# Side-chain swaps in an antibody Fv against a FeoA-like protein

The target was ferrous iron transporter FeoA-like domain-containing protein.

Target sequence: MEQSILSELAVKGDCKVLKIAGDRAIKKRLLEMGFVKGTEIYVEKVAPLGDPMELVLKGYHLSLRRDEAKHVFIEKL

Starting Fv, with VH and VL each numbered sequentially: VH: QVQLVQSGAEVKKPGASVKVSCKASGYTFTINIINWVRQAPGQGLEWMGWIYLKLGNTNYAQKVQGRVTMTADTSTSTAYMDLRSLRSDDTAVYYCARNPLDEDSYFLISMHVWGQGTTVTVSS VL: DIVMTQTPLSLSVTPGQPASISCKSSQSLLNIFGENWLYWYLQKPGQPPQLLIYEASNRASGVPDRFSGSGSGTDFTLKISRVEAEDVGIYYCMQDTPTSATFGQGTKVEIK

Co-folded model of the target and the binder:
């Protein structure tokens, strides 16, 4: 389907994780936060200045800055 | 060496439930995805879903959606697959299988290490 | 779900001769990074499956170089340059996209 990066997904958008790019440190951090292949993500809201993004991963909420989210490649649902 | 050790064989009647365990052991468990795959007698392999042990999030195959629950106990590095409302065509060997744990291999290599299998027989 | 179709379903080979197995997917398995989400497994009699090939063409650790994978998109092939007695079993192709995983029907390889 439509492919994009998480940092560009609109509020109320849903997606699935395809892959993570970037150096080893960022990949490890994002994987440990739950951004594994096939994970569904919902963008709940963004802060007033457009950053950070407030996300819902299955079972929990997390805040992610766009400069981190740009490394998460997604398929829009 | 990473190993997956599964619980023993089960014999069940139609309508019952079965819960199979899969204990992971090895060097590092910061990222641990456990897949469940079954094989009916004389048949091919059928993927049932996966669970991310650290966080408990799951992805189920559509065919078993609604009848399966996959859970994890992170303190024991054990995954569980609970299949409910058993039918005779659920008779199969149930395998757990794990993806590699490192951030470079995870997105390239799929199921790599497999458990020994658990035979579940559903008969009246 | 993505349907995986293997041909042939059974293959009888004289020892030392080559074997070739075809796998076709109902949708492209090529991702935006130029990688194919296509895997080959061997299940020897009485054993769990073992990974042979990942990403269509890469041999897993410890797999002999007589095994090779090729193809892209929807058409994939596993070749065994010289079949040995230890290669008997059922070969499965598998797709593993973000949505789900599915296996082909399997190809039984046996010695003639």
């Amino acid at each position: 389907m439509e492919q994009s990066i998480l940092s560009e997904l609109a509020v109320k958008g849903d997606c699935k994780v395809l892959k993570i790019a970037g150096d080893r440190a960022i990949k490890k951090r994002l994987l440990e936060m739950g951004f594994v292949k096939g994970t569904e993500i919902y963008v709940e809201k963004v802060a007033p200045l457009g950053d950070p993004m407030e996300l819902v991963l299955k079972g929990y909420h997390l805040s992610l800055r766009r400069d981190e989210a740009k490394h998460v490649f997604i398929e829009k649902l | 060496q990473v190993q997956l050790v599964q619980s023993g064989a089960e014999v069940k009647k139609p309508g019952a439930s079965v819960k199979v365990s899969c204990k992971a052991s090895g060097y590092t468990f910061t990222i641990n995805i456990i897949n469940w795959v079954r094989q009916a007698p004389g048949q091919g392999l059928e993927w049932m879903g996966w669970i991310y042990l650290k966080l408990g999030n799951t992805n189920y195959a559509q065919k078993v959606q609604g009848r399966v629950t996959m859970t994890a106990d992170t303190s024991t590095s054990t995954a569980y697959m609970d299949l409910r409302s058993l039918r005779s065509d659920d008779t199969a060997v149930y395998y757990c299988a794990r993806n590699p744990l490192d951030e470079d291999s995870y997105f390239l290599i799929s199921m790599h290490v497999w458990g020994q299998g658990t035979t579940v027989t559903v008969s009246s | 779900d993505i349907v995986m179709t293997q041909t042939p379903l059974s293959l009888s080979v004289t020892p030392g001769q080559p074997a070739s197995i075809s796998c076709k997917s109902s949708q492209s398995l090529l991702n935006i990074f130029g990688e194919n989400w296509l895997y080959w497994y061997l299940q020897k009699p009485g054993q769990p499956p073992q990974l042979l090939i990942y990403e269509a063409s890469n041999r897993a650790s410890g797999v002999p170089d007589r095994f090779s994978g090729s193809g892209s998109g929807t058409d994939f092939t596993l070749k065994i340059s010289r079949v040995e007695a230890e290669d008997v079993g059922i070969y499965y192709c598998m797709q593993d996209t973000p949505t789900s995983a599915t296996f082909g029907q399997g190809t039984k390889v046996e010695i003639k």

Every structure and outcome here was computed, and none comes from a binding experiment.

## 1. VL Ile32, Phe33 and Asp96

This mutant had leucine in place of VL Ile32, tyrosine in place of VL Phe33 and asparagine in place of VL Asp96. Ile32 had rested against target Gln3 and Phe73, and Phe33 against target Lys19 and Phe73. Asp96 had held target Lys37 by a salt bridge and a backbone hydrogen bond.

Predicted binding was greatly reduced, and the starting design was kept. No reliable pose emerged. Losing the charge may have mattered, but the swaps could not be separated.

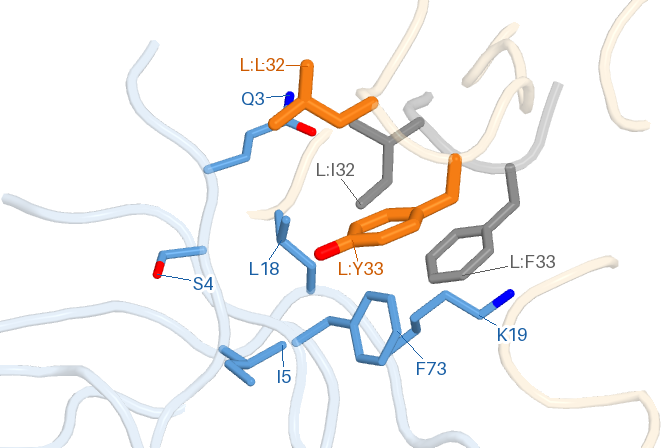
Leucine in place of VL Ile32 and tyrosine in place of VL Phe33 near target Gln3, Lys19 and Phe73, with old side chains gray, new ones orange and target residues blue. Each close-up shows one of several predicted models, with close polar atoms joined by dashes; only those that persist from model to model count as bonds in the text.

## 2. VH Asp104

Glutamate went in place of VH Asp104, which had formed salt bridges with target Arg24 and Lys27.

Predicted binding was essentially unchanged, and the swap was not adopted. Glu104 only grazed Arg24, and VH Glu103 lost its salt bridge to that residue. Meanwhile VH Ser105 gained a backbone hydrogen bond to Lys27, and VH Tyr106 settled against target Lys27 and Lys28, perhaps compensating.

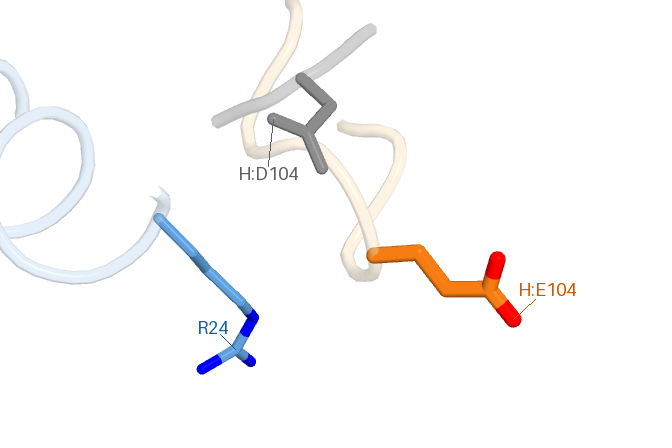
Glutamate in place of VH Asp104 near target Arg24, with the old binder laid onto the new pose.

## 3. VH Tyr106, VL Asp96 and Pro98

Valine went in place of VH Tyr106, glycine in place of VL Asp96 and alanine in place of VL Pro98. All had touched target Lys37, with Tyr106 hydrogen-bonding to its backbone. Tyr106 had also covered target Leu31 and Val36, and Pro98 had met target Leu18.

The combination was predicted to be severely damaging and was dropped. The Fv could not be placed with confidence, possibly because the smaller side chains left Lys37 poorly enclosed.

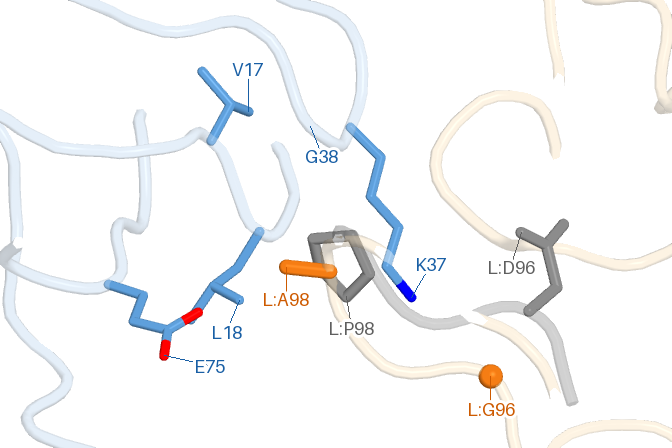
Glycine in place of VL Asp96 and alanine in place of VL Pro98 near target Leu18 and Lys37.

## 4. VH Asn57, VL Phe33 and Thr99

This mutant carried aspartate in place of VH Asn57, methionine in place of VL Phe33 and isoleucine in place of VL Thr99. Asn57 had leaned on target Lys58, Phe33 on target Lys19 and Phe73, and Thr99 had brushed target Lys16 and Glu75.

Predicted affinity was far lower than for the best design so far. With no dependable pose, the rejected mutant offered no contacts to explain the loss.

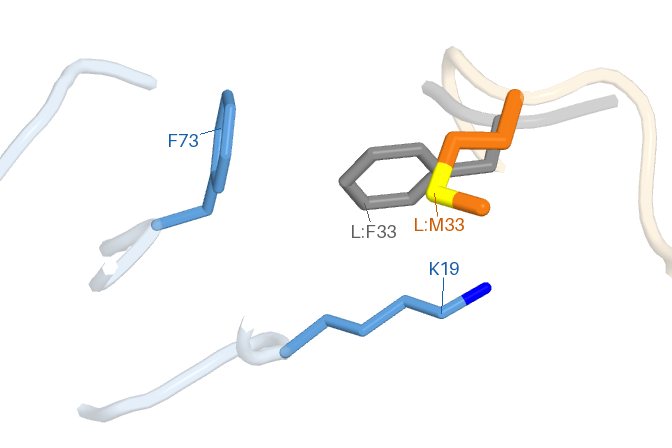
Methionine in place of VL Phe33 near target Lys19 and Phe73, with the mutant laid onto the earlier pose.

## 5. VH Tyr52 and Phe107

Tryptophan in place of VH Tyr52 came with leucine in place of VH Phe107. Tyr52 had hydrogen-bonded to the backbone of target Leu31 and lain against target Val36. Phe107 had contacted target Lys19, Ile20, Leu31 and Lys37.

Predicted binding was sharply reduced, and neither swap stayed. The pose was uncertain. Tryptophan lacks tyrosine's hydroxyl and may have forfeited the hydrogen bond, though its effect was not isolated.

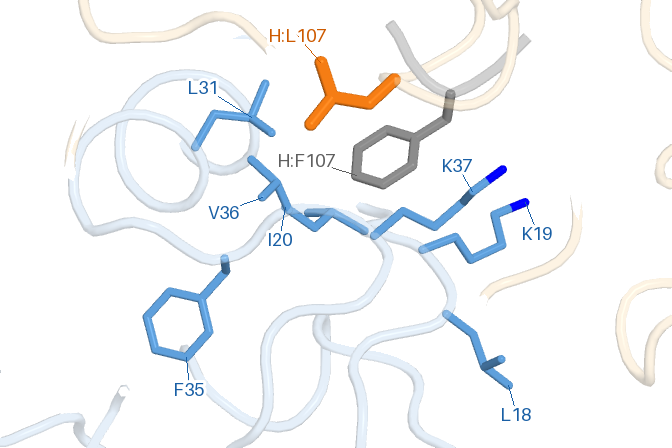
Leucine in place of VH Phe107 near target Lys19, Ile20, Leu31 and Lys37.

## 6. VH Lys54 and VL Phe33

Tyrosine went in place of VH Lys54, which had only skimmed target Glu32. Aspartate went in place of VL Phe33, beside target Lys19 and Phe73.

Predicted affinity was lower, and the pair was discarded. No convincing pose was found. A small charged group would plausibly cover Phe73 poorly, although the VH swap may have contributed.

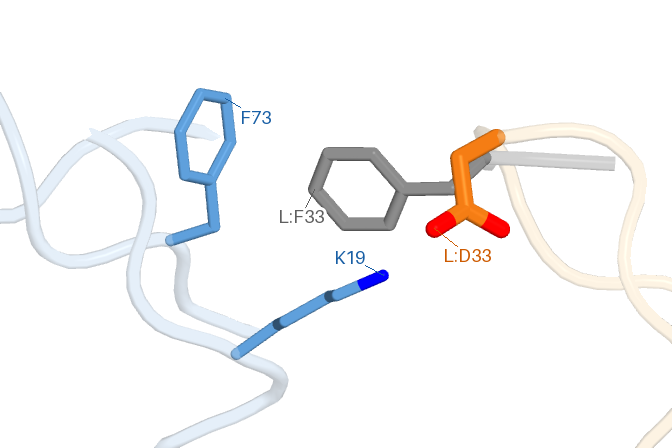
Aspartate in place of VL Phe33 near target Lys19 and Phe73, with the mutant laid onto the earlier pose.

## 7. VH Asp104

The only swap was glycine in place of VH Asp104, the salt-bridge partner of target Arg24 and Lys27.

It was predicted to be highly damaging and was set aside. The binding pose became unreliable. Since glutamate had been tolerated without those bridges, the cause was probably the loss of negative charge near this basic helix, or extra flexibility in CDR-H3.

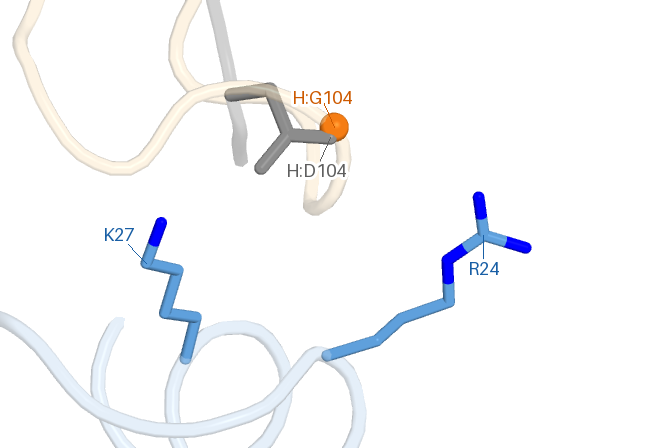
Glycine in place of VH Asp104 near target Arg24 and Lys27.

## 8. VH Tyr52, Glu103 and VL Phe33

This mutant had leucine in place of VH Tyr52, valine in place of VH Glu103 and tryptophan in place of VL Phe33. Tyr52 had engaged target Leu31 and Val36, and Phe33 target Lys19 and Phe73. Glu103 had lain along target Arg24, Lys27 and Lys28, forming a salt bridge with Arg24.

Predicted binding was reduced, so the starting design remained. No trustworthy pose resulted. Losing the hydroxyl, losing the charge or enlarging the VL ring could each have contributed.

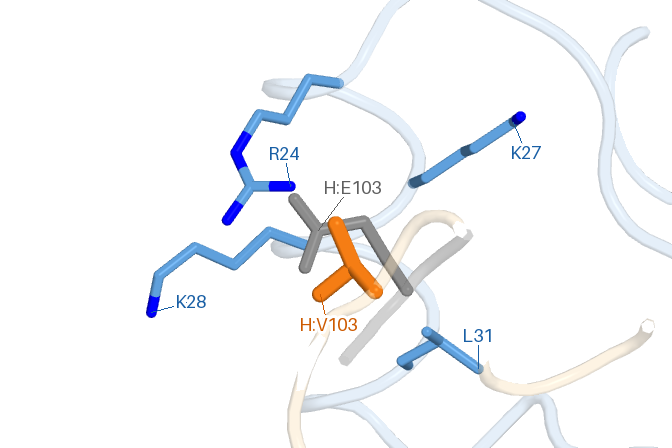
Valine in place of VH Glu103 near target Arg24, Lys27, Lys28 and Leu31.

## 9. VH Tyr52 and VL Ile32

Leucine went in place of both VH Tyr52, which had touched target Leu31 and Val36, and VL Ile32, which had touched target Gln3 and Phe73.

Predicted affinity was much lower, and the mutant was dropped. Its pose was unresolved. Every mutant lacking Tyr52 had fared poorly, suggesting that its hydrogen bond mattered, but each had carried other swaps.

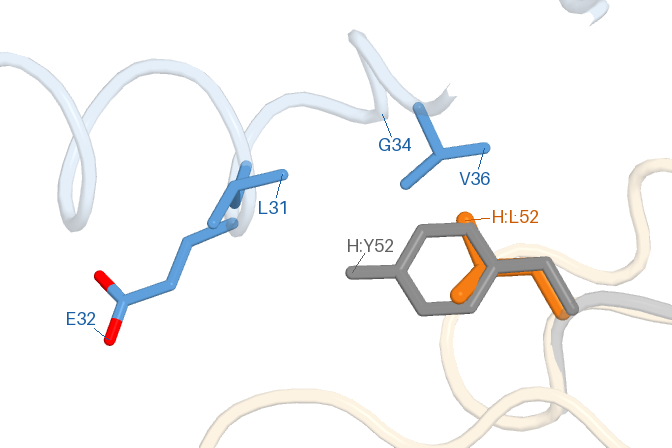
Leucine in place of VH Tyr52 near target Leu31, Glu32, Gly34 and Val36.

## 10. VL Glu35 and Asp96

Methionine in place of VL Glu35 accompanied glutamate in place of VL Asp96. The old residues had formed salt bridges with target Lys19 and Lys37, respectively.

The pair was predicted to be very damaging and was not kept. No pose was credible. Methionine cannot pair with a charge, and the longer glutamate may have fitted poorly beside Lys37.

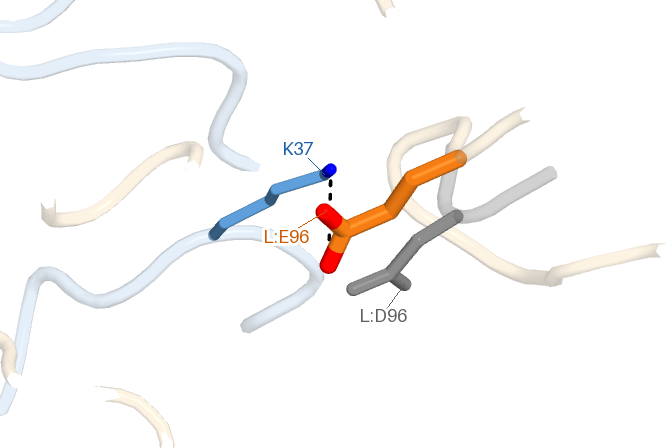
Glutamate in place of VL Asp96 near target Lys37.

## 11. VH Lys54 and VL Thr99

Arginine went in place of VH Lys54 and asparagine in place of VL Thr99. Lys54 had made only glancing contact with target Glu32, as had Thr99 with target Lys16 and Glu75.

The swaps were predicted to be tolerated, but the starting design stayed. Neither new residue touched the target consistently, and VH Asp104 lost its salt bridge to target Lys27. These peripheral side chains had probably contributed little.

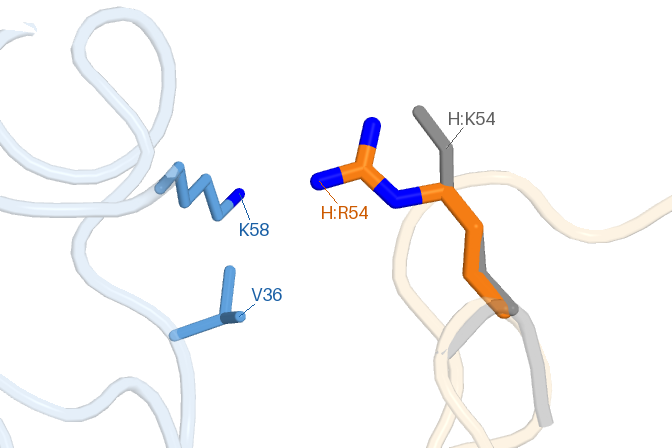
Arginine in place of VH Lys54, shown with target Val36 and Lys58 and the old binder laid onto the new pose.

## 12. VH Asn57

Leucine went in place of VH Asn57, a CDR-H2 residue that had rested on target Lys58.

Predicted binding was improved, making this the best design so far. Leu57 kept that contact and reached target Gly34, while VH Tyr52 gained a hydrogen bond to the backbone of target Glu32. A nonpolar side chain likely suited the exposed glycine and the lysine's hydrocarbon stem.

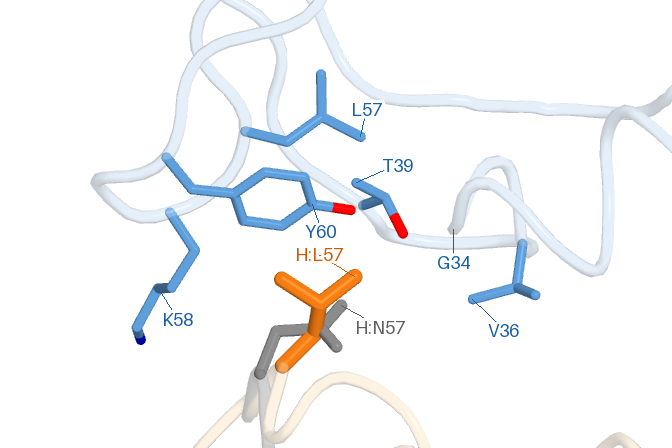
Leucine in place of VH Asn57 near target Gly34, Val36 and Lys58.

## 13. VH Leu101 and Phe107

Tyrosine in place of VH Leu101 and glutamate in place of VH Phe107 were added to the Leu57 design. Leu101 had grazed target Leu31 and Val36, while Phe107 had contacted both, along with target Lys19, Ile20 and Lys37.

Predicted affinity was higher, and both swaps were carried forward. Tyr101 pressed against Leu31, and Glu107 formed a salt bridge with target Lys27. VH Tyr106 took over from VH Glu103 in packing against target Arg24. The new ring may have covered Leu31 while position 107 supplied a complementary charge, but neither swap was tested alone.

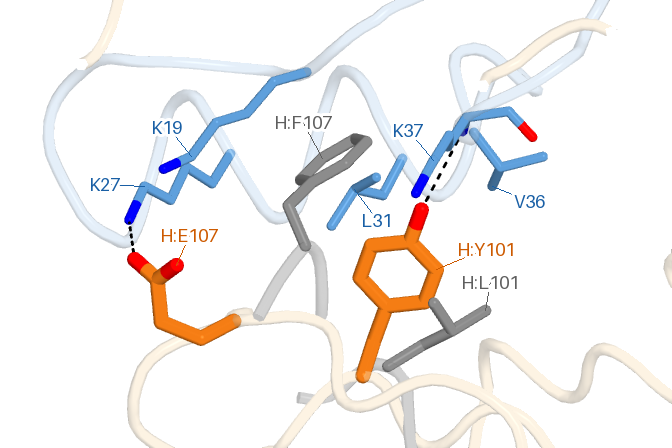
Tyrosine in place of VH Leu101 and glutamate in place of VH Phe107 near target Lys27, Leu31 and Val36, with the old binder laid onto the new pose.

## 14. VH Ser105, VL Asn31 and Trp37

Threonine went in place of both VH Ser105 and VL Asn31, and methionine in place of VL Trp37. Ser105 had brushed target Lys27, Asn31 had made no lasting contact, and Trp37 had lain against target Lys37.

Together they were predicted to be advantageous, giving the best design so far. Thr105 still only brushed Lys27, but Thr31 and Met37 both met target Leu18. VH Asn59 gained a hydrogen bond to target Lys16, VL Leu30 a backbone hydrogen bond to target Gln3, and VL Pro98 contact with target Glu75. These gains may have outweighed the loss of the salt bridge between VL Asp96 and Lys37.

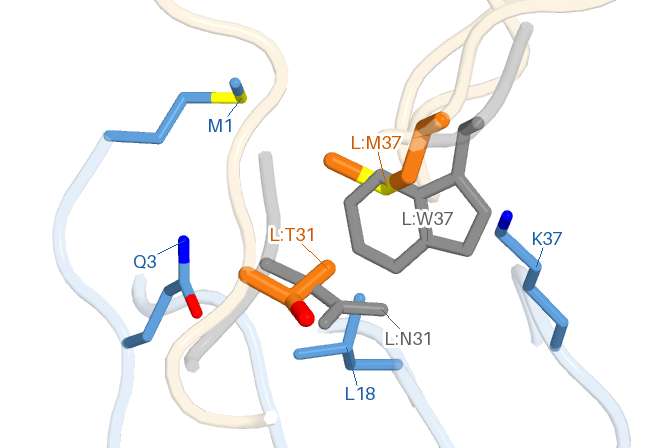
Threonine in place of VL Asn31 and methionine in place of VL Trp37 near target Gln3, Leu18 and Lys37.

## 15. VL Phe33

Leucine went in place of VL Phe33, which by then touched target Lys19, Ala21 and Phe73.

Predicted binding was about unchanged, and phenylalanine was retained. Leu33 kept Lys19 and Phe73 but missed Ala21. VL Glu35 gained packing against Lys19, while the new hydrogen bonds to target Lys16 and Gln3 disappeared. An aromatic ring was apparently not essential here.

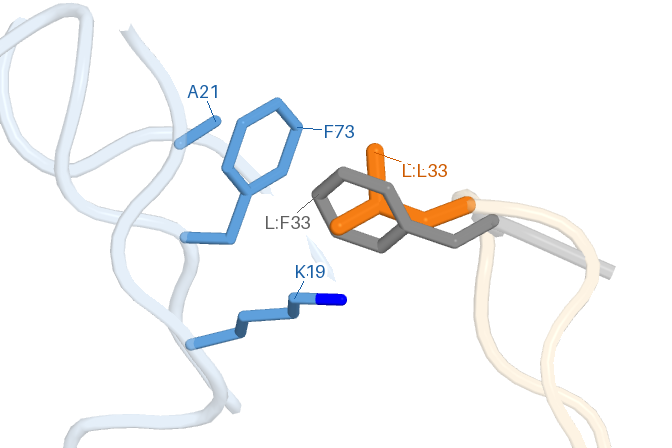
Leucine in place of VL Phe33 near target Lys19, Ala21 and Phe73.

## The resulting design

Mutant 14 was the best overall, with a confidently modelled interface and far higher predicted affinity than the start. It carried VH Leu57, Tyr101, Thr105 and Glu107, plus VL Thr31 and Met37.

Final sequence: VH: QVQLVQSGAEVKKPGASVKVSCKASGYTFTINIINWVRQAPGQGLEWMGWIYLKLGLTNYAQKVQGRVTMTADTSTSTAYMDLRSLRSDDTAVYYCARNPYDEDTYELISMHVWGQGTTVTVSS VL: DIVMTQTPLSLSVTPGQPASISCKSSQSLLTIFGENMLYWYLQKPGQPPQLLIYEASNRASGVPDRFSGSGSGTDFTLKISRVEAEDVGIYYCMQDTPTSATFGQGTKVEIK

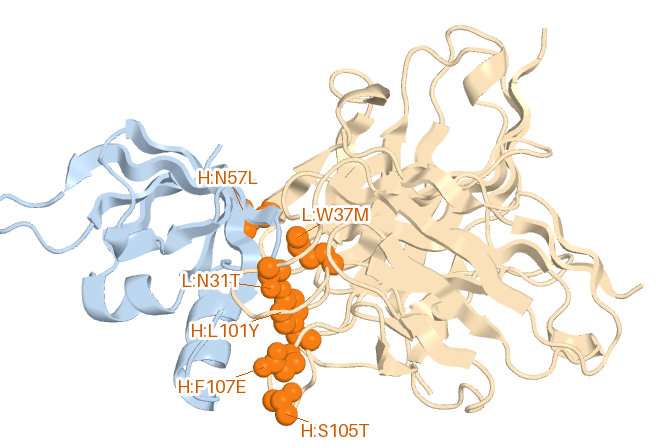
The final complex, with the target pale blue, the binder pale orange and side chains differing from the start as orange spheres.

## What the predictions favor

The predictions favor aromatic and aliphatic cover over target Leu31, Gly34 and Val36, supplied by VH Ile31, Ile33, Trp50, Tyr52, Leu57, Tyr101 and Tyr106. Tyrosine can also hydrogen-bond to the target backbone, as Tyr52 did at Leu31 and Tyr101 at Lys37. Target Leu18 and Phe73 suit largely nonpolar contact from VL Thr31, Ile32, Met37, Pro98 and either phenylalanine or leucine at position 33.

Acidic residues are favored near the target's basic patches: VH Glu107 at Lys27, VL Glu35 at Lys19, and aspartate or glutamate at VH 104. Individual salt bridges appear negotiable, since VH Glu103, VH Asp104 and VL Asp96 ended with backbone hydrogen bonds but no bridges.

The clearest swap to avoid is glycine at VH 104. The predictions also discourage replacing VH Tyr52, VL Ile32 or VL Asp96, though those swaps were only ever tried alongside others.